# A helical minibinder against an Alkalibacterium oxidoreductase

The target was an Alkalibacterium oxidoreductase with an NAD-binding Rossmann fold, possibly one domain of a larger protein.

Target sequence: MCKIKWAIIGSGDAAHQFASQFEDAHAELTGVASTTLQKAFEFSTRFNIKKAYGTYEELAIDPEIDILYIAPTNHSHYTNMLMALNAGKHVFYENSIALNNQQLDEVLTLAQKKNLLVAETMTIHDLLLYKDLTEETETGQDGDHSKALAYEINSITHTLLTEKDFTSRCHHRSQ

Starting binder, 79 residues: SKEEEEEEIYEELFIFLRRQMISILRKLLENGKVDPEVESKLKEFLKKFEKAKTLEEAFIFMRQFLIFVLSANVEEENQ

Folding the sequences together gives this model.
Amino acid sequence: MCKIKWAIIGSGDAAHQFASQFEDAHAELTGVASTTLQKAFEFSTRFNIKKAYGTYEELAIDPEIDILYIAPTNHSHYTNMLMALNAGKHVFYENSIALNNQQLDEVLTLAQKKNLLVAETMTIHDLLLYKDLTEETETGQDGDHSKALAYEINSITHTLLTEKDFTSRCHHRSQ
Amino acid sequence: SKEEEEEEIYEELFIFLRRQMISILRKLLENGKVDPEVESKLKEFLKKFEKAKTLEEAFIFMRQFLIFVLSANVEEENQ
Repeated sequence: MCKIKWAIIGSGDAAHQFASQFEDAHAELTGVASTTLQKAFEFSTRFNIKKAYGTYEELAIDPEIDILYIAPTNHSHYTNMLMALNAGKHVFYENSIALNNQQLDEVLTLAQKKNLLVAETMTIHDLLLYKDLTEETETGQDGDHSKALAYEINSITHTLLTEKDFTSRCHHRSQ
Repeated sequence: SKEEEEEEIYEELFIFLRRQMISILRKLLENGKVDPEVESKLKEFLKKFEKAKTLEEAFIFMRQFLIFVLSANVEEENQ
């Protein structure tokens, strides 16, 4: 089986939780970037990650990486997501409330244009917002980020429902 | 109390998240014509959510499920 190669933008608490929970037979955690090489190297040593970068941009352009997990950083999610998408990387990001409607629309439009996937994980706070807005808006207007989890899961899982042989394609590439 | 209110909210979120994920997984297994490896993985996640007892556990399983799903979709696209 070939492995999908993930890397992490950021080295804070959310990045630590993501790396500690990263478990999949078909995916590996290959790289990490922080604001300094020293921080990235310390993180990489802790989680046995092959590649450490002292800038986000260096990691983003690494051709080995398929998917970037974007943790909260000192840069905006919008900036980091655009950087990742412009470098041809799929995006998995944390903290839906970091983006306004226009930023989210722009990011999703760019992802669609480049045929790249964008998925969000949620914090407990985001889940609270999602639940409250879903219960309050079942009959009316929605908040811009309130549908993020449902949209992501429905969009991604639709492909699984319609593709009978998606995992067999990987064998040809990895061999 | 403030502590009691927070615990109530966390319990409501746990029930909500667990129910949503079980529903999604059952729909995937019911409707899916997926290969056996994907089906086995979906059943594994379904068991994890059925056995989950806290919001923290459900949250971890949700993130692991999303990692699996996104990786699988990227693998499809790379073909």

The site was largely hydrophobic. The binder's third helix lay across target strand residues I4, W6, I67, F92 and L117, with target F18, I124, L160 and F166 around them and charged residues toward the edges. Every structure and every statement about binding here came from computation, not from experiment.

## The binder's first helix and loop

V34M was predicted to be tolerated. The valine, in a binder loop, had no steady target contact, and methionine only grazed target T167. Elsewhere, binder L70 and E76 gained contacts, while binder Q64 lost its hydrogen bond to the backbone of target Q21. The starting binder remained the working design.

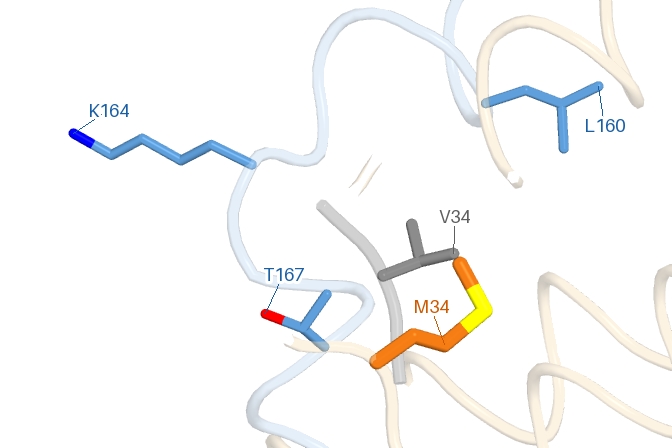
V34M near target L160, K164 and T167, with the old side chain gray, the new one orange and target residues blue. In every panel, a dashed line is a polar contact in that particular model; the discussion ignores those that don't recur across predictions.

E12I left predicted binding about the same and was not kept. This helix 1 glutamate had no lasting partner, whereas isoleucine rested against target K131. A contact with a flexible lysine probably buried little surface.

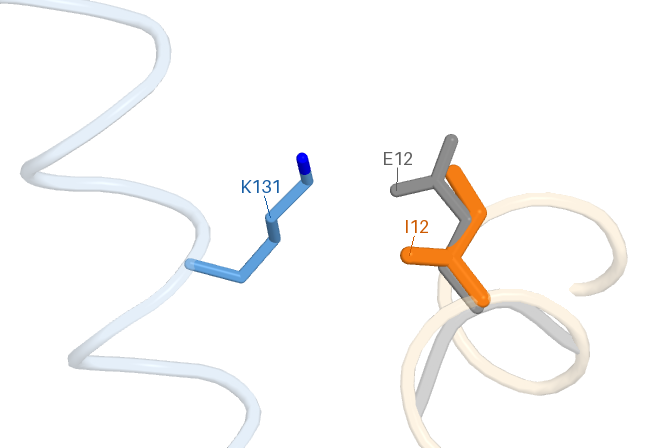
E12I beside target K131.

## The C-terminal end of helix 3

N78K was predicted to improve binding. Asparagine had only brushed target I4 and D66, but lysine lay against D66 and formed a salt bridge with it. Binder D35 also met target T167. A longer side chain able to pair with the carboxylate was the likely benefit, and this mutant became the working design.

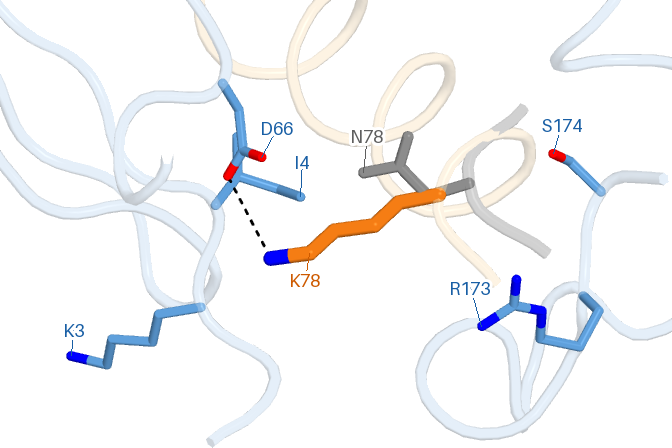
N78K with target K3, I4 and D66.

With E76D, computed binding hardly moved. Glutamate had leaned on target R169, while the shorter aspartate made only a glancing contact with target T159, and binder D35 lost target T167. Neither lost contact seemed to matter much. E76 stayed.

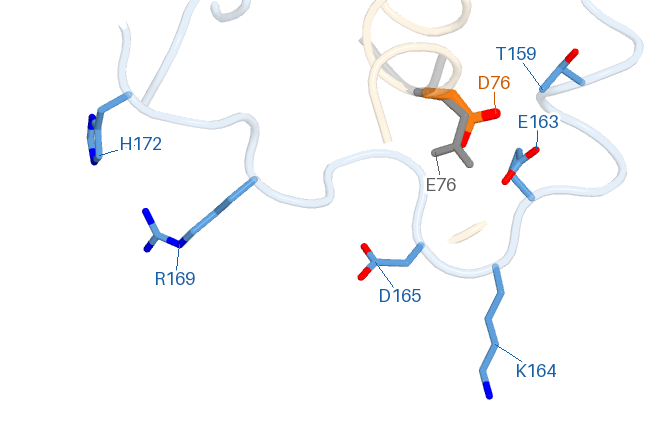
E76D among target T159, E163, D165 and R169.

K78R was predicted to be tolerated. Arginine kept the salt bridge to target D66 without lysine's close packing, suggesting that either basic residue could serve. Binder L66 gained target I156 and binder L28 lost target T157. The working design kept lysine.

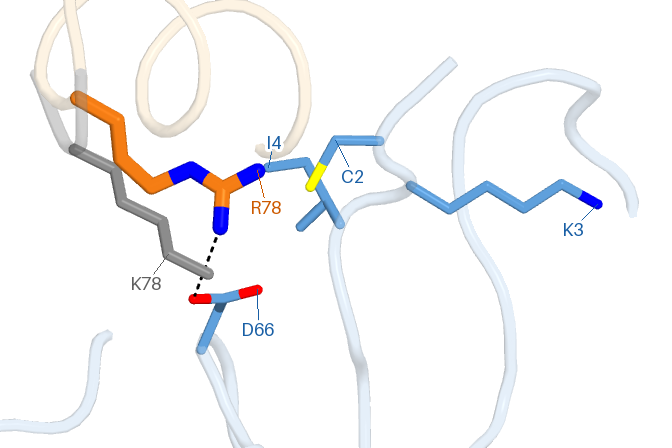
K78R near target I4 and D66.

N73L was predicted to be advantageous. Asparagine had contacted target L117 and L160, with hydrogen bonds to T159 and the backbones of I156 and L160. Leucine gave up those bonds, kept L117 and reached target F166 and R169, hydrogen-bonding to the latter through its backbone.

A nonpolar side chain plausibly suited these hydrophobic neighbours better, but the binder also shifted, so the gain may not have been purely local. Binder K33, V34 and E56 found target H171, T167 and I124, respectively, while binder D35 lost T167. N73L joined the working design.

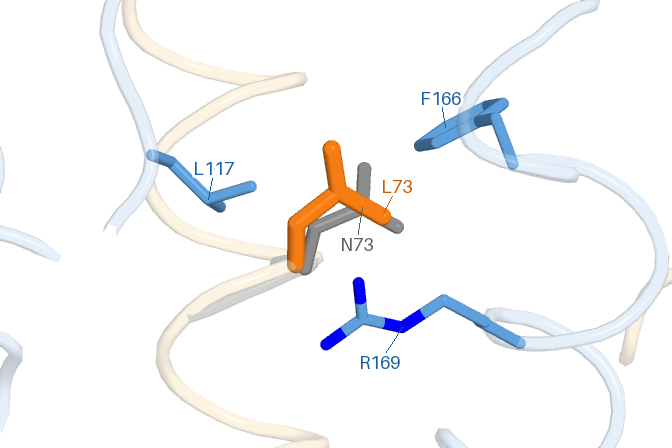
N73L with target L117, F166 and R169.

## Helix 3 and the surface around target F166

Predicted binding was stronger with M62K+S71T. At binder position 62, methionine's contact with target I153 gave way to a lysine hydrogen bond with target T121. At 71, threonine preserved serine's contact with target I4 and hydrogen bond to W6, and added contacts with H26 and A27, plausibly through its extra methyl group. Binder E75 also gained packing and a hydrogen bond with target H26. Neither mutation was tested alone, so the credit could not be divided. Both were carried forward.

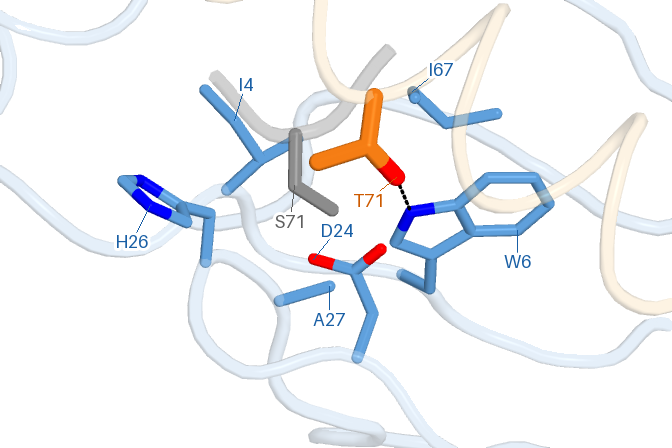
S71T with target I4, W6, H26 and A27.

A72I was expected neither to help nor to hurt. Alanine already sat against target F166, and the larger isoleucine found no further partner. Alanine was retained.

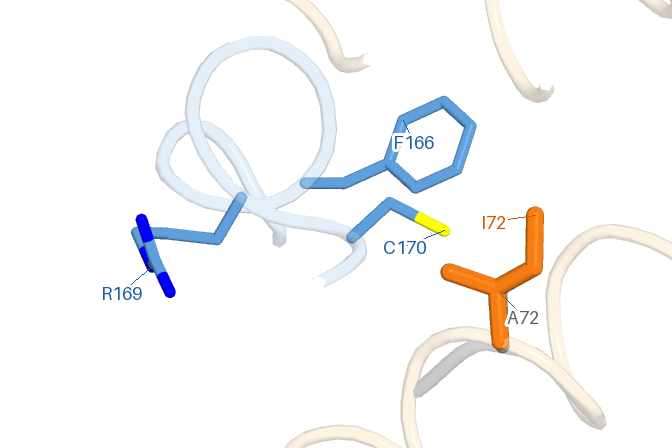
A72I near target F166, R169 and C170.

E76V made little difference to computed binding and was set aside. Glutamate had by then formed a salt bridge with target R169. Valine lost the bridge but still touched the arginine, and binder V69 gained target F166. The bridge was apparently dispensable, or its loss was offset.

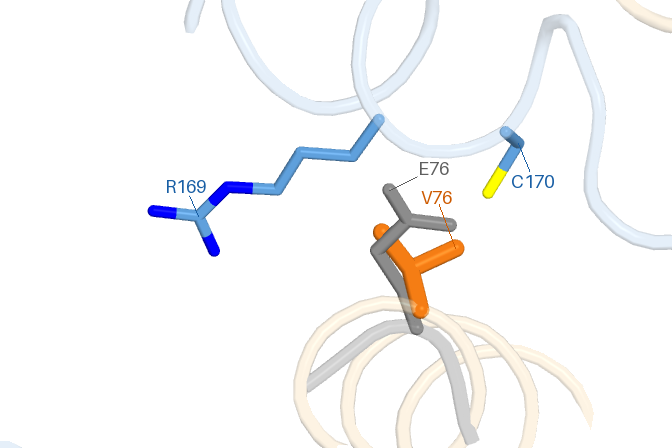
E76V beside target R169 and C170.

V38T, in helix 2, was predicted to be tolerated but was not adopted. Threonine is close to valine in shape and held the same contact with target F166, so a hydroxyl seemed acceptable there.

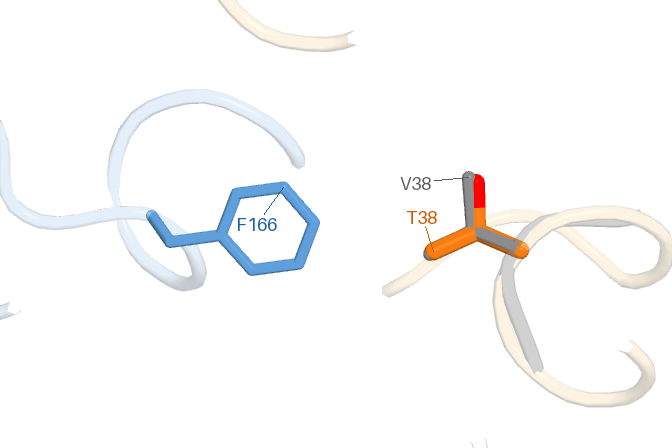
V38T next to target F166.

Computed binding stayed level with F16E+A72Y. In helix 1, phenylalanine had skimmed target S146, whereas glutamate settled against S146 and L149. Tyrosine at binder position 72 kept target F166 and added R169. The added contacts brought no net advantage, and neither mutation was kept.

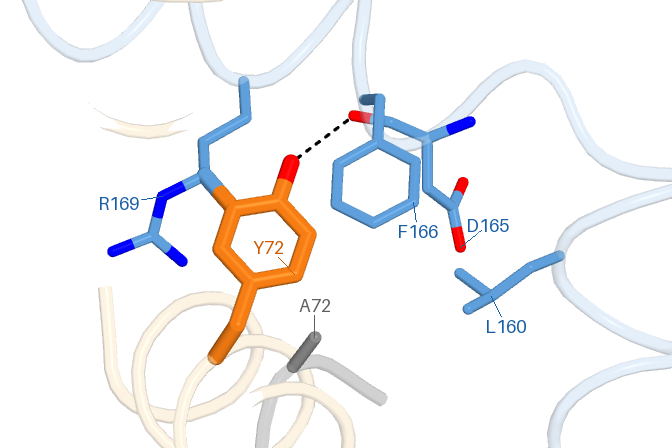
A72Y with target L160, F166 and R169.

A72Y+E76V was also predicted to be neutral. This time tyrosine traded the contact with target F166 for a hydrogen bond to the backbone of R169. Valine lost glutamate's packing and salt bridge with R169 and only grazed target H172. The working design was unchanged.

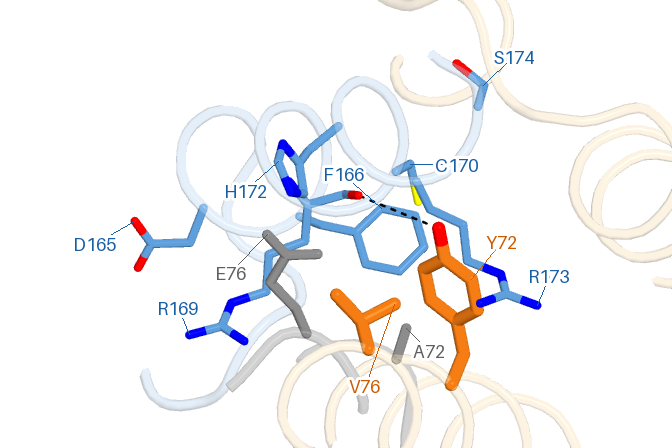
A72Y+E76V near target F166, R169 and H172.

## The rim of the interface

D35A had no clear effect on predicted binding. This loop aspartate had no steady partner in the working design, and alanine came only lightly against target C170 and H171, so the position probably contributed little. D35 remained.

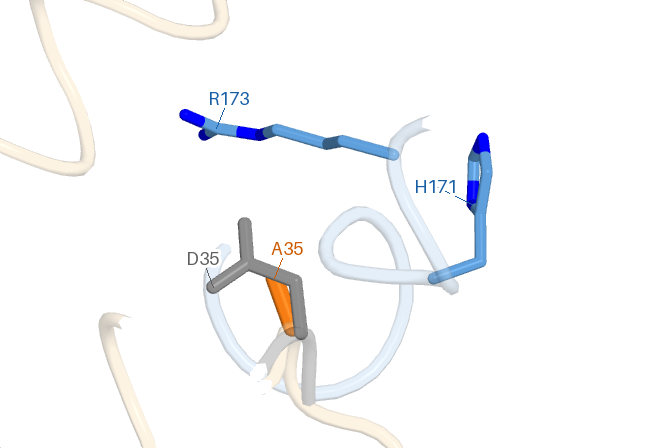
D35A near target H171 and R173.

A72Y alone was predicted to be tolerated. Tyrosine contacted target C170 as well as F166, while binder E37 lost its packing against target H26. The ring had found different partners in each of its mutants, which suggested open space rather than a defined pocket. Alanine stayed.

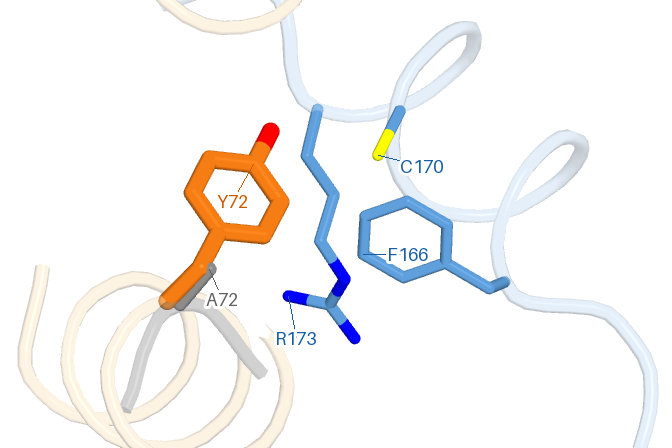
A72Y with target F166, C170 and R173.

For E77Q, computed binding went neither up nor down. Glutamate had loosely approached target H90, N115 and L117, and glutamine remained just as loosely near H90 and N115, so the charge seemed unimportant. Binder V69 gained target F166 and binder L28 lost target L161. The mutation was dropped.

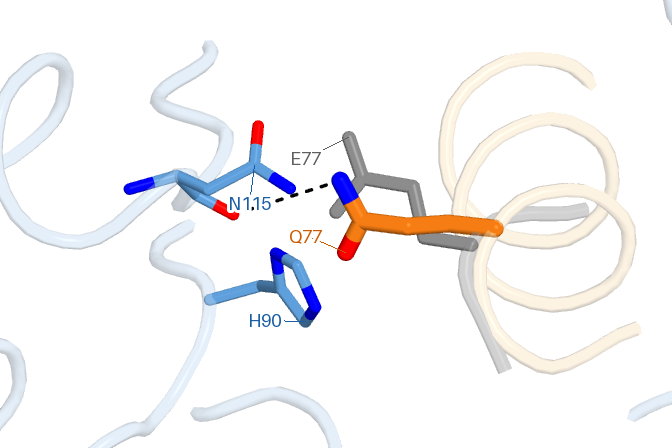
E77Q beside target H90 and N115.

K33F+K78Y left predicted binding much as it was and was not taken forward. Loop residue K33 had no steady contact, whereas phenylalanine reached target F166 and C170. Tyrosine at 78 replaced the salt bridge to target D66 with a hydrogen bond and lay against both D66 and I4. A neutral donor might therefore serve there, although F33 could have masked a loss.

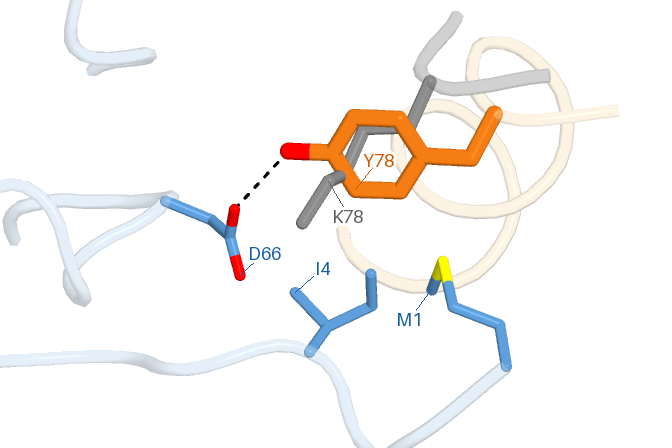
K78Y with target M1, I4 and D66.

Y10E+E37D was predicted to be tolerated. Tyrosine in helix 1 had covered target I124 and L128, but glutamate only brushed L128. In helix 2, shortening glutamate to aspartate removed the hydrogen bond and packing with target H26. The contacts did not explain why these losses cost so little. Neither mutation was kept.

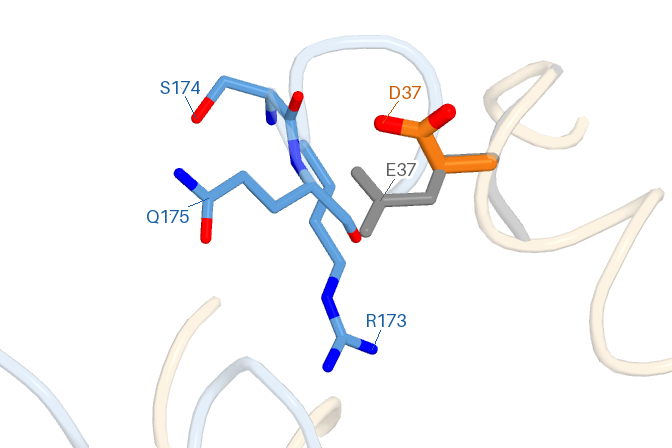
E37D with target R173, S174 and Q175.

## What the target asks of a binder

The best design carried M62K+S71T+N73L+N78K. Its predicted binding was far stronger than that of the starting binder, and its interface was modelled with confidence.

Final sequence: SKEEEEEEIYEELFIFLRRQMISILRKLLENGKVDPEVESKLKEFLKKFEKAKTLEEAFIFKRQFLIFVLTALVEEEKQ

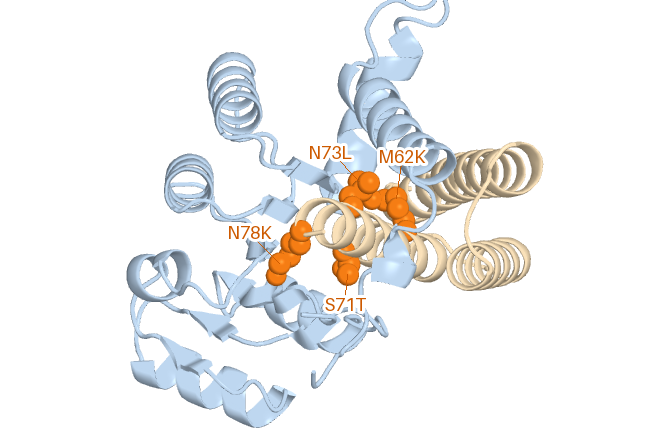
The final complex, with the target pale blue, the binder pale orange and the side chains that differ from the start as orange spheres.

In the models, helix 3 carried most of the interface. Binder F59 covered target M122, T123, I124 and L127, while binder L66, I67, L70 and V74 filled the surface around target W6, F18, I67, F92 and L117. Binder R63 paired with target E94, and binder Q64 bonded to the backbone of target Q21. These positions were never varied, so the case for keeping their chemistry rested on contacts alone.

The predictions favored leucine over asparagine at binder position 73, which finally lay against target L117 and T159. At 78 they favored a long side chain able to bond with target D66: lysine, arginine or possibly tyrosine. They also favored, as a pair, a lysine at 62 donating to target T121 and a threonine at 71 that bonded to target W6 while touching H26 and A27.

No mutant was predicted to impair binding, so the things to avoid were unproductive changes. Extra bulk at binder position 72, new hydrophobic residues at 12 or in the loop at 33 to 35, and charge removal at 76 or 77 brought no computed gain. The predictions favored fitting helix 3 closely to its site over collecting contacts around the rim.